Design review of a helical minibinder for a Streptomyces ester cyclase

The surface covered by the binder, on an ester cyclase from Streptomyces, was made up of several helices, strands and connecting loops, with aromatic and aliphatic side chains lying among acidic ones. The binder was a helical protein of 91 residues. All structures and outcomes described here came from a structural model, so they are plausible predictions that have not been checked by measurement.

Target sequence, possibly one domain of the protein: MTSTHPNALKLRELYADLSRIGEFVHDDVVLHPATRAVDPAVGDQVGREAVVEWERELLGATGDTLVMNVQDITANDQFGTVLGTLEGRFGDVPFAQAFCGVWRFENGKVTEHWENIYTPDLLASLVQVAPSRA

Starting binder sequence: SSERREEILEVIKELLEQILDEESAEEVMDIIEKFAKDEDLSGEEIHEALSKIANMLADAIENSSDSDSEVSEEIINQILFLLFILFLRFQ

Predicted complex (target, then binder):
């Protein structure tokens, strides 16, 4: 279900073709990669050009098989959220993962984006280093 | 950081050992570690690496007597997604 807010409609268009991300962002946009959950030293992508390149690299890494299956978009003037499942293939092997994209807007353009994957048990084990229960 | 990278690789190795014998798991890990050292991989190079690894995993499972393919496919999916995230970090 997608709200009729203009920012929600923009996100629907964006998730239909991630290569168009440069049309939706401010010059000063910052993208926080999903991989920051795995390694906090992974750098942010700063500026429209870097963000466009980041999304292009993501699409290329999946051999152009990546599909963002959007389940819900909610937005207002300041924020938007997108929930769904990303899917693709490596060779003949399919993959799928839940995702959550968080977007900050100013004047109808994206200023900040957080990529998230929704596998909290797996992410917790990767971030926590060592199992420890006292 | 290199400590976090090693932790991710160890998790991947543990997942591989759930679906592969030791020799096959080590062969896959050798490939993963070789690509993980390269900091300038393009998206196309990442795709080639992940596709090669995916095919090796599919071949190894096909040769096993494991009839519960849904469990193996879930583990393979987790491995490939972790590798996808890991390789994108090195750009």
């Amino acid at each position: 279900m997608t709200s009729t807010h203009p920012n929600a409609l923009k996100l629907r268009e964006l998730y239909a073709d991630l290569s168009r991300i440069g049309e939706f962002v401010h010059d000063d946009v910052v993208l926080h990669p999903a991989t920051r959950a795995v390694d906090p030293a992974v750098g942010d992508q700063v500026g429209r050009e870097a963000v466009v390149e980041w999304e292009r690299e993501l699409l290329g890494a999946t051999g152009d098989t990546l599909v963002m299956n959007v389940q819900d978009i909610t937005a207002n003037d300041q924020f938007g959220t997108v929930l769904g499942t990303l899917e693709g293939r490596f060779g003949d092997v399919p993959f799928a993962q839940a995702f959550c994209g968080v977007w900050r807007f100013e004047n109808g353009k994206v200023t900040e984006h957080w990529e998230n994957i929704y596998t909290p048990d797996l992410l917790a084990s990767l971030v926590q280093v060592a199992p420890s229960r006292a | 950081s290199s400590e976090r990278r090693e932790e991710i690789l160890e998790v991947i190795k543990e997942l591989l050992e759930q679906i592969l014998d030791e020799e096959s798991a080590e062969e896959v890990m050798d490939i993963i570690e070789k690509f993980a050292k390269d900091e300038d991989l393009s998206g196309e190079e990442i795709h080639e690496a992940l596709s090669k690894i995916a095919n090796m995993l599919a071949d190894a499972i096909e040769n096993s007597s494991d009839s519960d393919s849904e469990v193996s496919e879930e583990i393979i999916n987790q491995i490939l997604f972790l590798l996808f995230i890991l390789f994108l970090r090195f750009q």

Each round edited the best design so far, called the reference, and was compared with it. The first reference was the starting binder, which the model could not place reliably on the target.

Round 1 made three edits in the binder's fourth helix: Asn77 to Phe, Leu82 to Trp and Leu88 to Asp. With no dependable pose, the old residues had no known partners. Predicted affinity decreased, and the edits were dropped. The variant's placement was just as uncertain, so contacts offered no explanation.

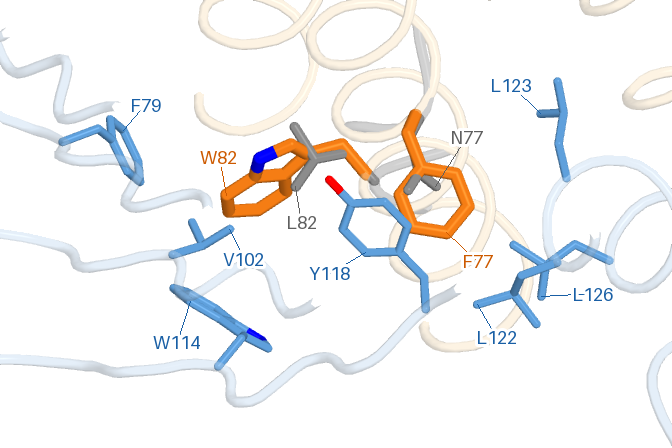
Asn77 to Phe and Leu82 to Trp, with the old binder laid onto the new pose, old side chains in gray, new ones in orange and target residues, including Phe79, Trp114 and Tyr118, in blue. Here and below, any dashes link polar atoms that lie close in one sampled model; a bond that most other predictions lack is treated as absent in the text.

Round 2 changed Val11 to Asp in the binder's first helix and Phe81 to Asn in the fourth, again at positions without established contacts. This variant was predicted to bind worse. It too lacked a reliable pose, and the cost of trading hydrophobic side chains for polar ones could not be assigned to either edit.

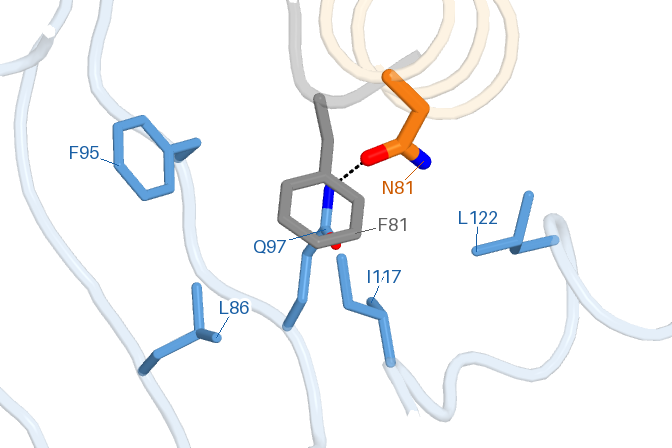
Phe81 to Asn, shown with target Leu86, Phe95, Gln97, Ile117 and Leu122.

Round 3 tried Leu88 to Asn alone, where the leucine still had no assignable partner. The edit was predicted to be harmful. The binder remained unplaced, suggesting only that a short, neutral amide here was not enough to anchor it.

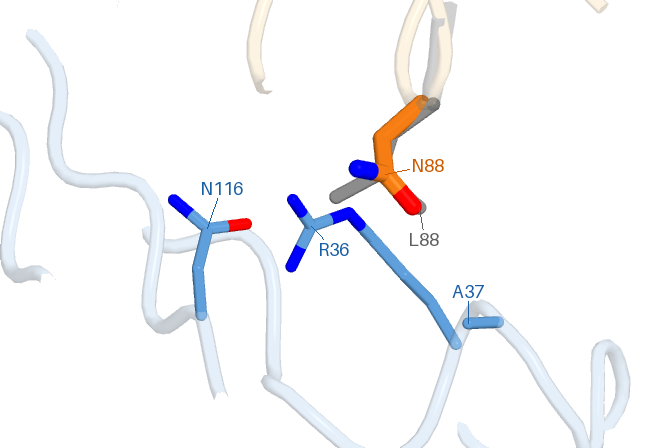
Leu88 to Asn, with the old binder laid onto the new pose and target Arg36, Ala37 and Asn116 drawn.

Round 4 changed the same unplaced residue, Leu88 to Arg. Predicted affinity increased greatly, and this design became the reference. The binder now had a defined pose, in which Arg88 lay against target Trp54 and Leu58, hydrogen-bonded to the backbone of that tryptophan and formed a salt bridge with target Glu57. Arginine probably suited this helix because its long stem can cover hydrophobic surface while its positive tip reaches oxygen atoms. Leucine, aspartate and asparagine cannot do both.

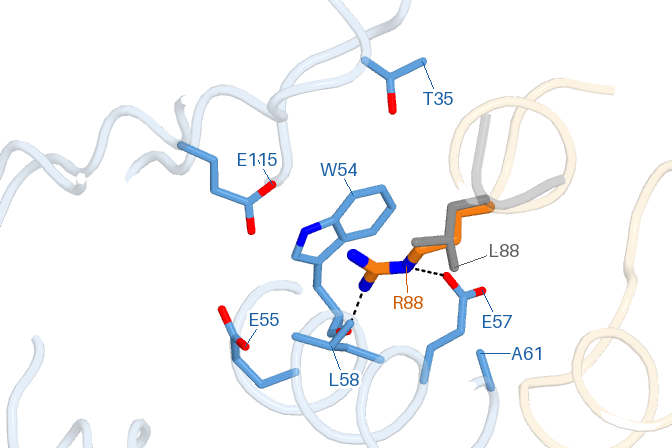
Leu88 to Arg, shown with target Trp54, Glu57 and Leu58.

Round 5 changed Leu50 to Trp in the binder's third helix, where the leucine rested on target Phe90. The result was predicted to bind much worse and was discarded. The binder shifted, bringing Trp50 against target Thr74, Ala75, Asn76, Phe79 and Gly80. Binder Arg4 lost its hydrogen bond to the backbone of target Val38, and binder Ile46 left target Glu57 and Ala61. The indole was probably too bulky for the space beside target Phe90.

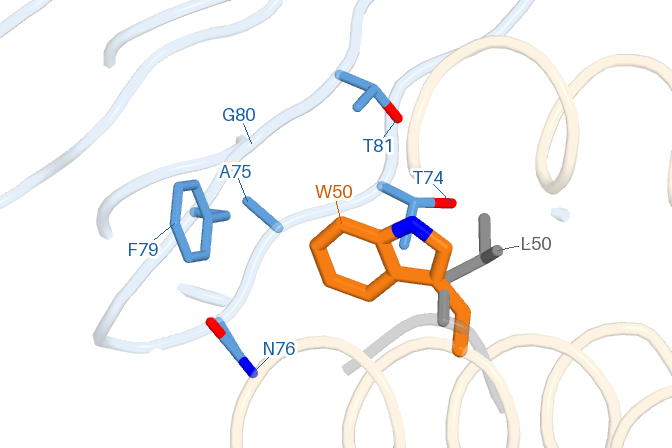
Leu50 to Trp, with the old binder laid onto the new pose and target Thr74, Asn76 and Phe79 among the residues drawn.

Round 6 changed binder Phe81 to Tyr, adding a hydroxyl to a ring that sat against target Gln97 and Ile117. Predicted affinity fell sharply, and the reference stood. Tyr81 kept both partners and also reached target Thr119 and Leu122. Elsewhere, binder Arg4 settled against target Val38, while binder Ile46 lost target Glu57. These contacts did not account for so large a drop, though the hydroxyl may have been partly buried without a hydrogen-bond partner.

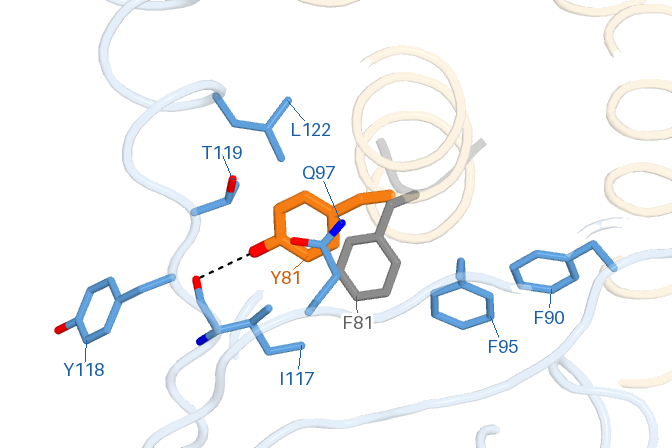
Phe81 to Tyr, shown with target Gln97, Ile117, Thr119 and Leu122.

Round 7 combined Glu44 to Gln, Ser51 to Asn and Arg88 to Glu. Binder Glu44 had grazed target Gly60, Ser51 had hydrogen-bonded to the backbone of target Gly91, and Arg88 had engaged target Trp54, Glu57 and Leu58. The set was predicted to be very harmful, and the model could no longer place the binder. Putting a negative charge beside target Glu57 was the likeliest cause, although it was not tested alone.

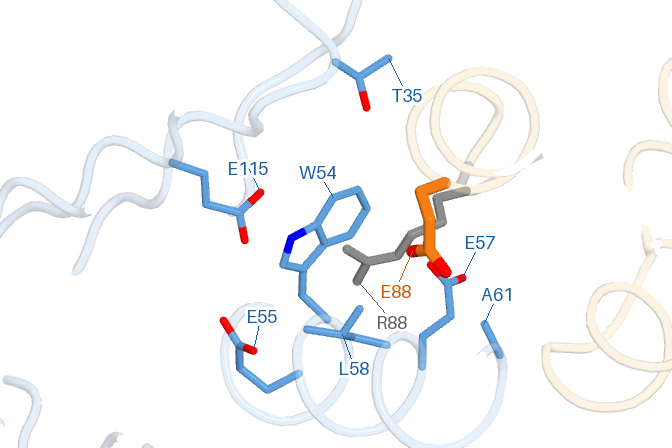
Arg88 to Glu, with the variant laid onto the earlier design's pose near target Trp54, Glu57 and Leu58.

Round 8 made three edits in the binder's fourth helix: Phe81 to Tyr, Phe84 to Leu and Arg89 to Glu. Phe81 had touched target Gln97 and Ile117, Phe84 had lain against target Leu58, Ala61 and Phe90, and Arg89 had no consistent partner. The variant was predicted to bind far worse and had no trustworthy pose. Tyr81 had already been costly by itself, so the other two edits could not be judged.

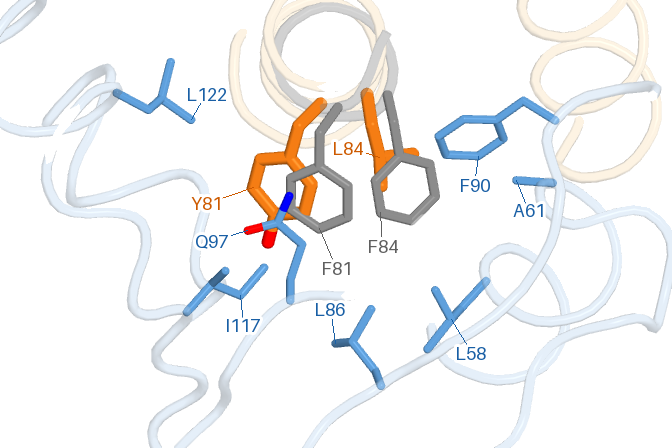
Phe81 to Tyr and Phe84 to Leu, with the variant laid onto the earlier design's pose near target Leu58, Phe90, Gln97 and Ile117.

Round 9 changed Lys34 to Ser in the binder's second helix, together with Gln78 to Lys and Arg88 to Met in the fourth. Only Arg88 had held steadily to the target, at Trp54, Glu57 and Leu58. Predicted affinity decreased steeply, and the pose became uncertain. Methionine has a long hydrophobic chain but no charged, hydrogen-donating tip, so the result suggested that the tip mattered, though the accompanying edits may have contributed.

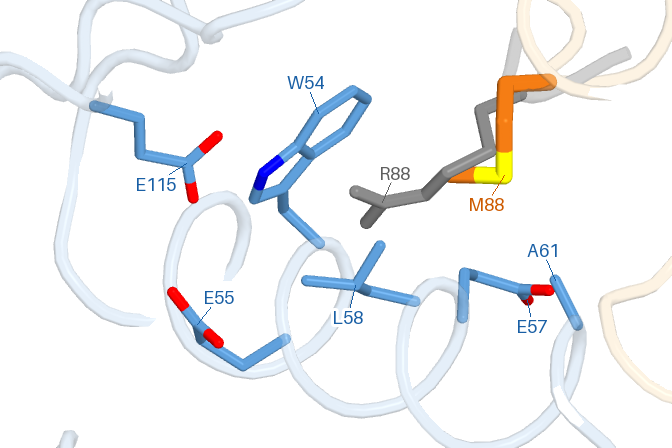
Arg88 to Met, shown with target Trp54, Glu57 and Leu58.

Round 10 brought together Leu41 to Tyr, Gly43 to Ser and Arg89 to Lys. Leu41, in a binder loop, had brushed target Glu57, Gly43 in the third helix had lightly touched target Glu57, Gly60 and Ala61, and Arg89 had no regular contact. The edits were predicted to be strongly harmful and were not kept. The binder moved, and none of the new residues found a stable partner. Binder Ile46 lost its contact with target Glu57, and binder Arg88 its salt bridge to the same residue. Disturbance of that patch may have mattered, but no single edit could be blamed.

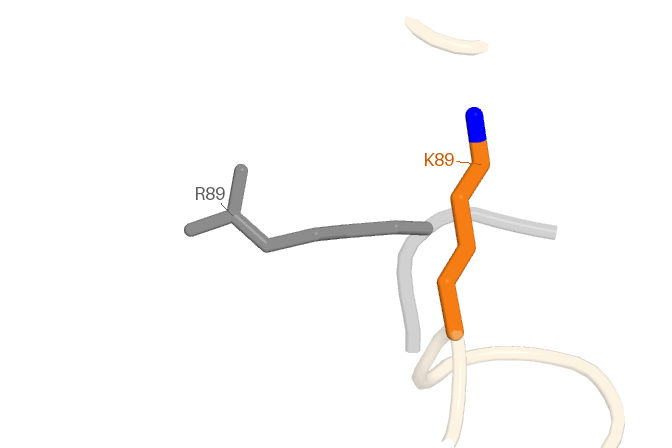
Arg89 to Lys, with the old binder laid onto the new pose and no target residue close enough to draw.

Round 11 paired Leu41 to Met with Ile46 to Gln. Binder Leu41 had only skimmed target Glu57, whereas Ile46 had rested on both that residue and target Ala61. The pair was predicted to bind worse, leaving the reference unchanged. Met41 made no lasting contact, and Gln46 kept only target Ala61. Binder Asn77 gained a contact with target Phe95, but the Arg88 salt bridge disappeared. A flexible, polar glutamine may have supported this patch less well than isoleucine.

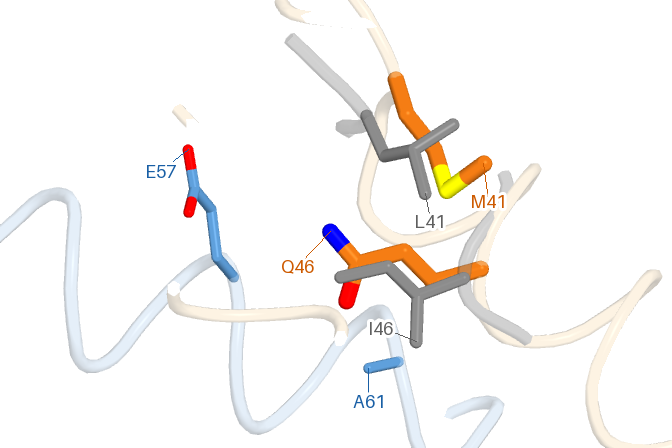
Ile46 to Gln and Leu41 to Met, shown with target Glu57 and Ala61.

Round 12 changed Arg4 to Met and Leu50 to Thr. Arg4, in the binder's first helix, had hydrogen-bonded to the backbone of target Val38 and lain against target Asp39, while Leu50 had covered target Phe90. A large decrease in predicted affinity followed, along with the loss of a reliable pose. Methionine cannot donate that hydrogen bond and threonine offers less hydrophobic surface, so either edit could have been responsible.

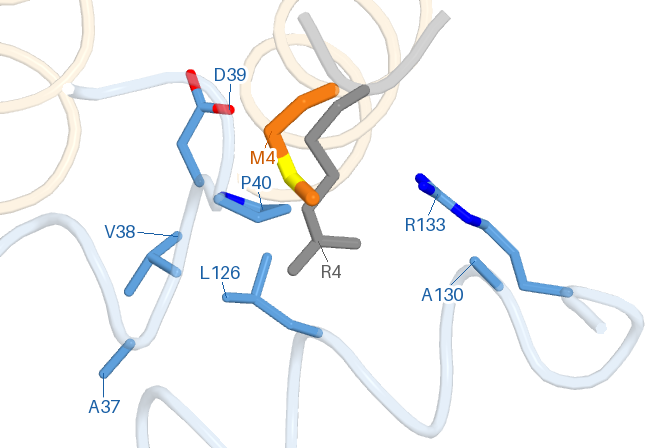
Arg4 to Met, shown with target Val38, Asp39, Leu126 and Ala130.

Round 13 changed Glu39 to Pro in a binder loop and His47 to Tyr in the third helix. Glu39 had no steady partner, while His47 had touched target Ala61 and Gly63 and hydrogen-bonded to the glycine's backbone. The pair was predicted to be helpful and formed the new reference. Tyr47 gave up that hydrogen bond but spread across target Ala61, Thr62, Gly63 and Phe90, even as binder Ile46 lost target Glu57 and binder Phe84 lost target Ala61. The larger ring may have helped by spanning the gap from the target helix to Phe90. Pro39 made no consistent contact but could have stiffened its loop, so the credit could not be divided.

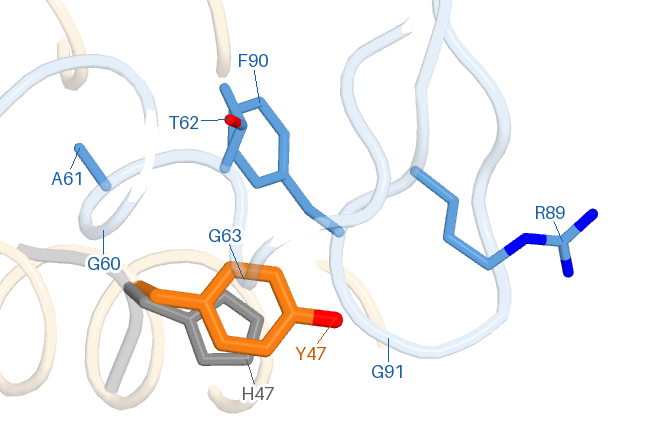
His47 to Tyr, shown with target Ala61, Thr62, Gly63 and Phe90.

Round 14 made three edits along the binder's third helix: Gly43 to Ser, Leu50 to Ile and Ser51 to Thr. Gly43 had only just reached target Glu57, Gly60 and Ala61, Leu50 had touched target Phe90, and Ser51 had hydrogen-bonded to the backbone of target Gly91. The design was predicted to bind better, and all three edits were carried forward. Ser43 sat firmly against the residues that glycine had skimmed, and both Ile50 and Thr51 contacted target Phe90. Binder Tyr47 took over the hydrogen bond to target Gly91, binder Asn77 gained one to the backbone of target Ala96, and binder Phe84 regained target Ala61.

There were losses too: binder Ala54 left target Phe90, binder Leu80 left target Val93, and binder Asn55 lost a hydrogen bond to the backbone of target Asp92. The modest changes in shape probably seated the helix more closely. Ser43 had also appeared in the unfavorable round 10, however, so the gain belonged to the combination.

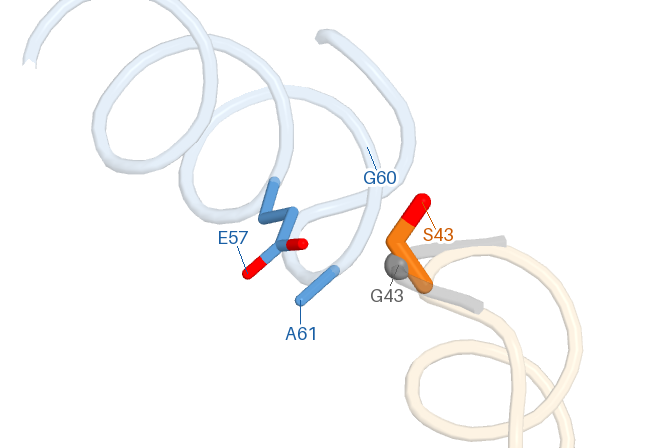
Gly43 to Ser, shown with target Glu57, Gly60 and Ala61.

Round 15 tried Ser1 to Tyr, Ile8 to Leu and Thr51 to Ser. The backbone of binder Ser1 had hydrogen-bonded to target Asp39, Ile8 had rested on target Val38, and Thr51 on target Phe90. Predicted affinity decreased, so the edits were set aside. Tyr1 merely brushed target Asp39 and Ala41, and Leu8 contacted target Leu126 instead of Val38. Ser51 kept target Phe90 and recovered its hydrogen bond to target Gly91, while binder Leu80 regained target Val93. A looser hold on the target around Val38 and Asp39 may have outweighed those gains.

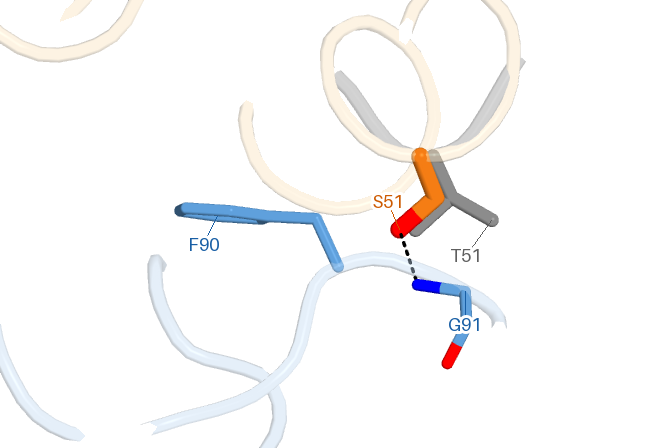
Thr51 to Ser, shown with target Phe90 and Gly91.

Round 16 changed binder Asp40 to Asn and Arg89 to His. Asp40, in a loop, had no regular partner, but in this reference Arg89 formed a salt bridge with target Asp39 and lay against target Val42. The variant was predicted to bind much worse, could not be placed with confidence and was rejected. Histidine is shorter and mostly uncharged, making loss of the salt bridge a likely cause, though the edit was not isolated.

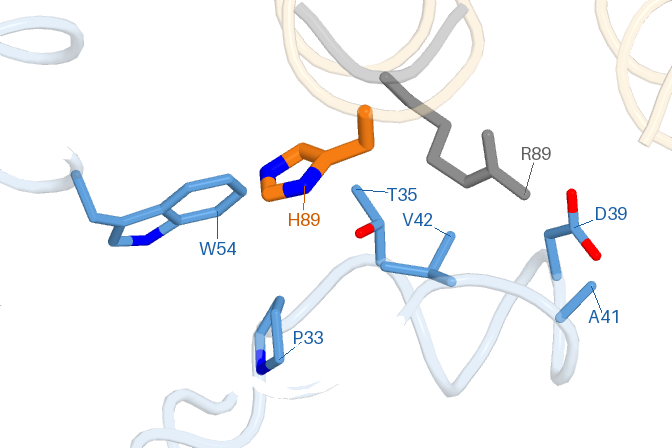
Arg89 to His, with the variant laid onto the earlier design's pose near target Asp39, Val42 and Trp54.

The best design overall came from round 14. It carried Glu39 to Pro, Gly43 to Ser, His47 to Tyr, Leu50 to Ile, Ser51 to Thr and Leu88 to Arg, had a confidently modelled interface and was predicted to bind far better than the start.

Final binder sequence: SSERREEILEVIKELLEQILDEESAEEVMDIIEKFAKDPDLSSEEIYEAITKIANMLADAIENSSDSDSEVSEEIINQILFLLFILFRRFQ

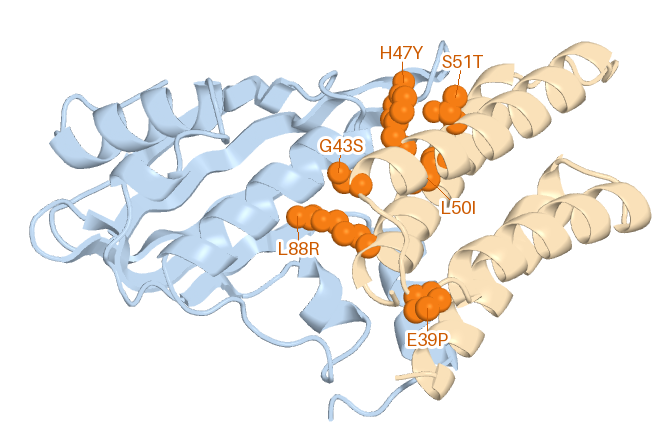
The whole final complex, with the target in pale blue, the binder in pale orange and side chains that differ from the start as orange spheres.

The predictions most clearly favored arginine at binder position 88, lying along target Trp54 and Leu58 and hydrogen-bonding to the tryptophan's backbone. Its salt bridge to target Glu57 was not among the final contacts and may be less essential. Less directly, they favored arginines at binder positions 4 and 89 beside target Val38 and Asp39, with Ser1 and Ile8 supporting that patch.

On the binder's third helix, the favored combination was a small serine at 43 and isoleucine at 46 against target Ala61, tyrosine at 47 reaching target Phe90 and Gly91, and compact, branched Ile50 and Thr51 on Phe90. Binder Phe81 suited target Gln97, Ile117 and Leu122, while binder Phe84 covered target Leu58 and Ala61, although Phe84 was never edited alone. The clearest things to avoid were tryptophan at binder position 50, tyrosine at 81 and asparagine at 88, each predicted to be harmful by itself. Every variant that replaced one of the three interface arginines was also predicted to bind much worse, always in combination with other edits.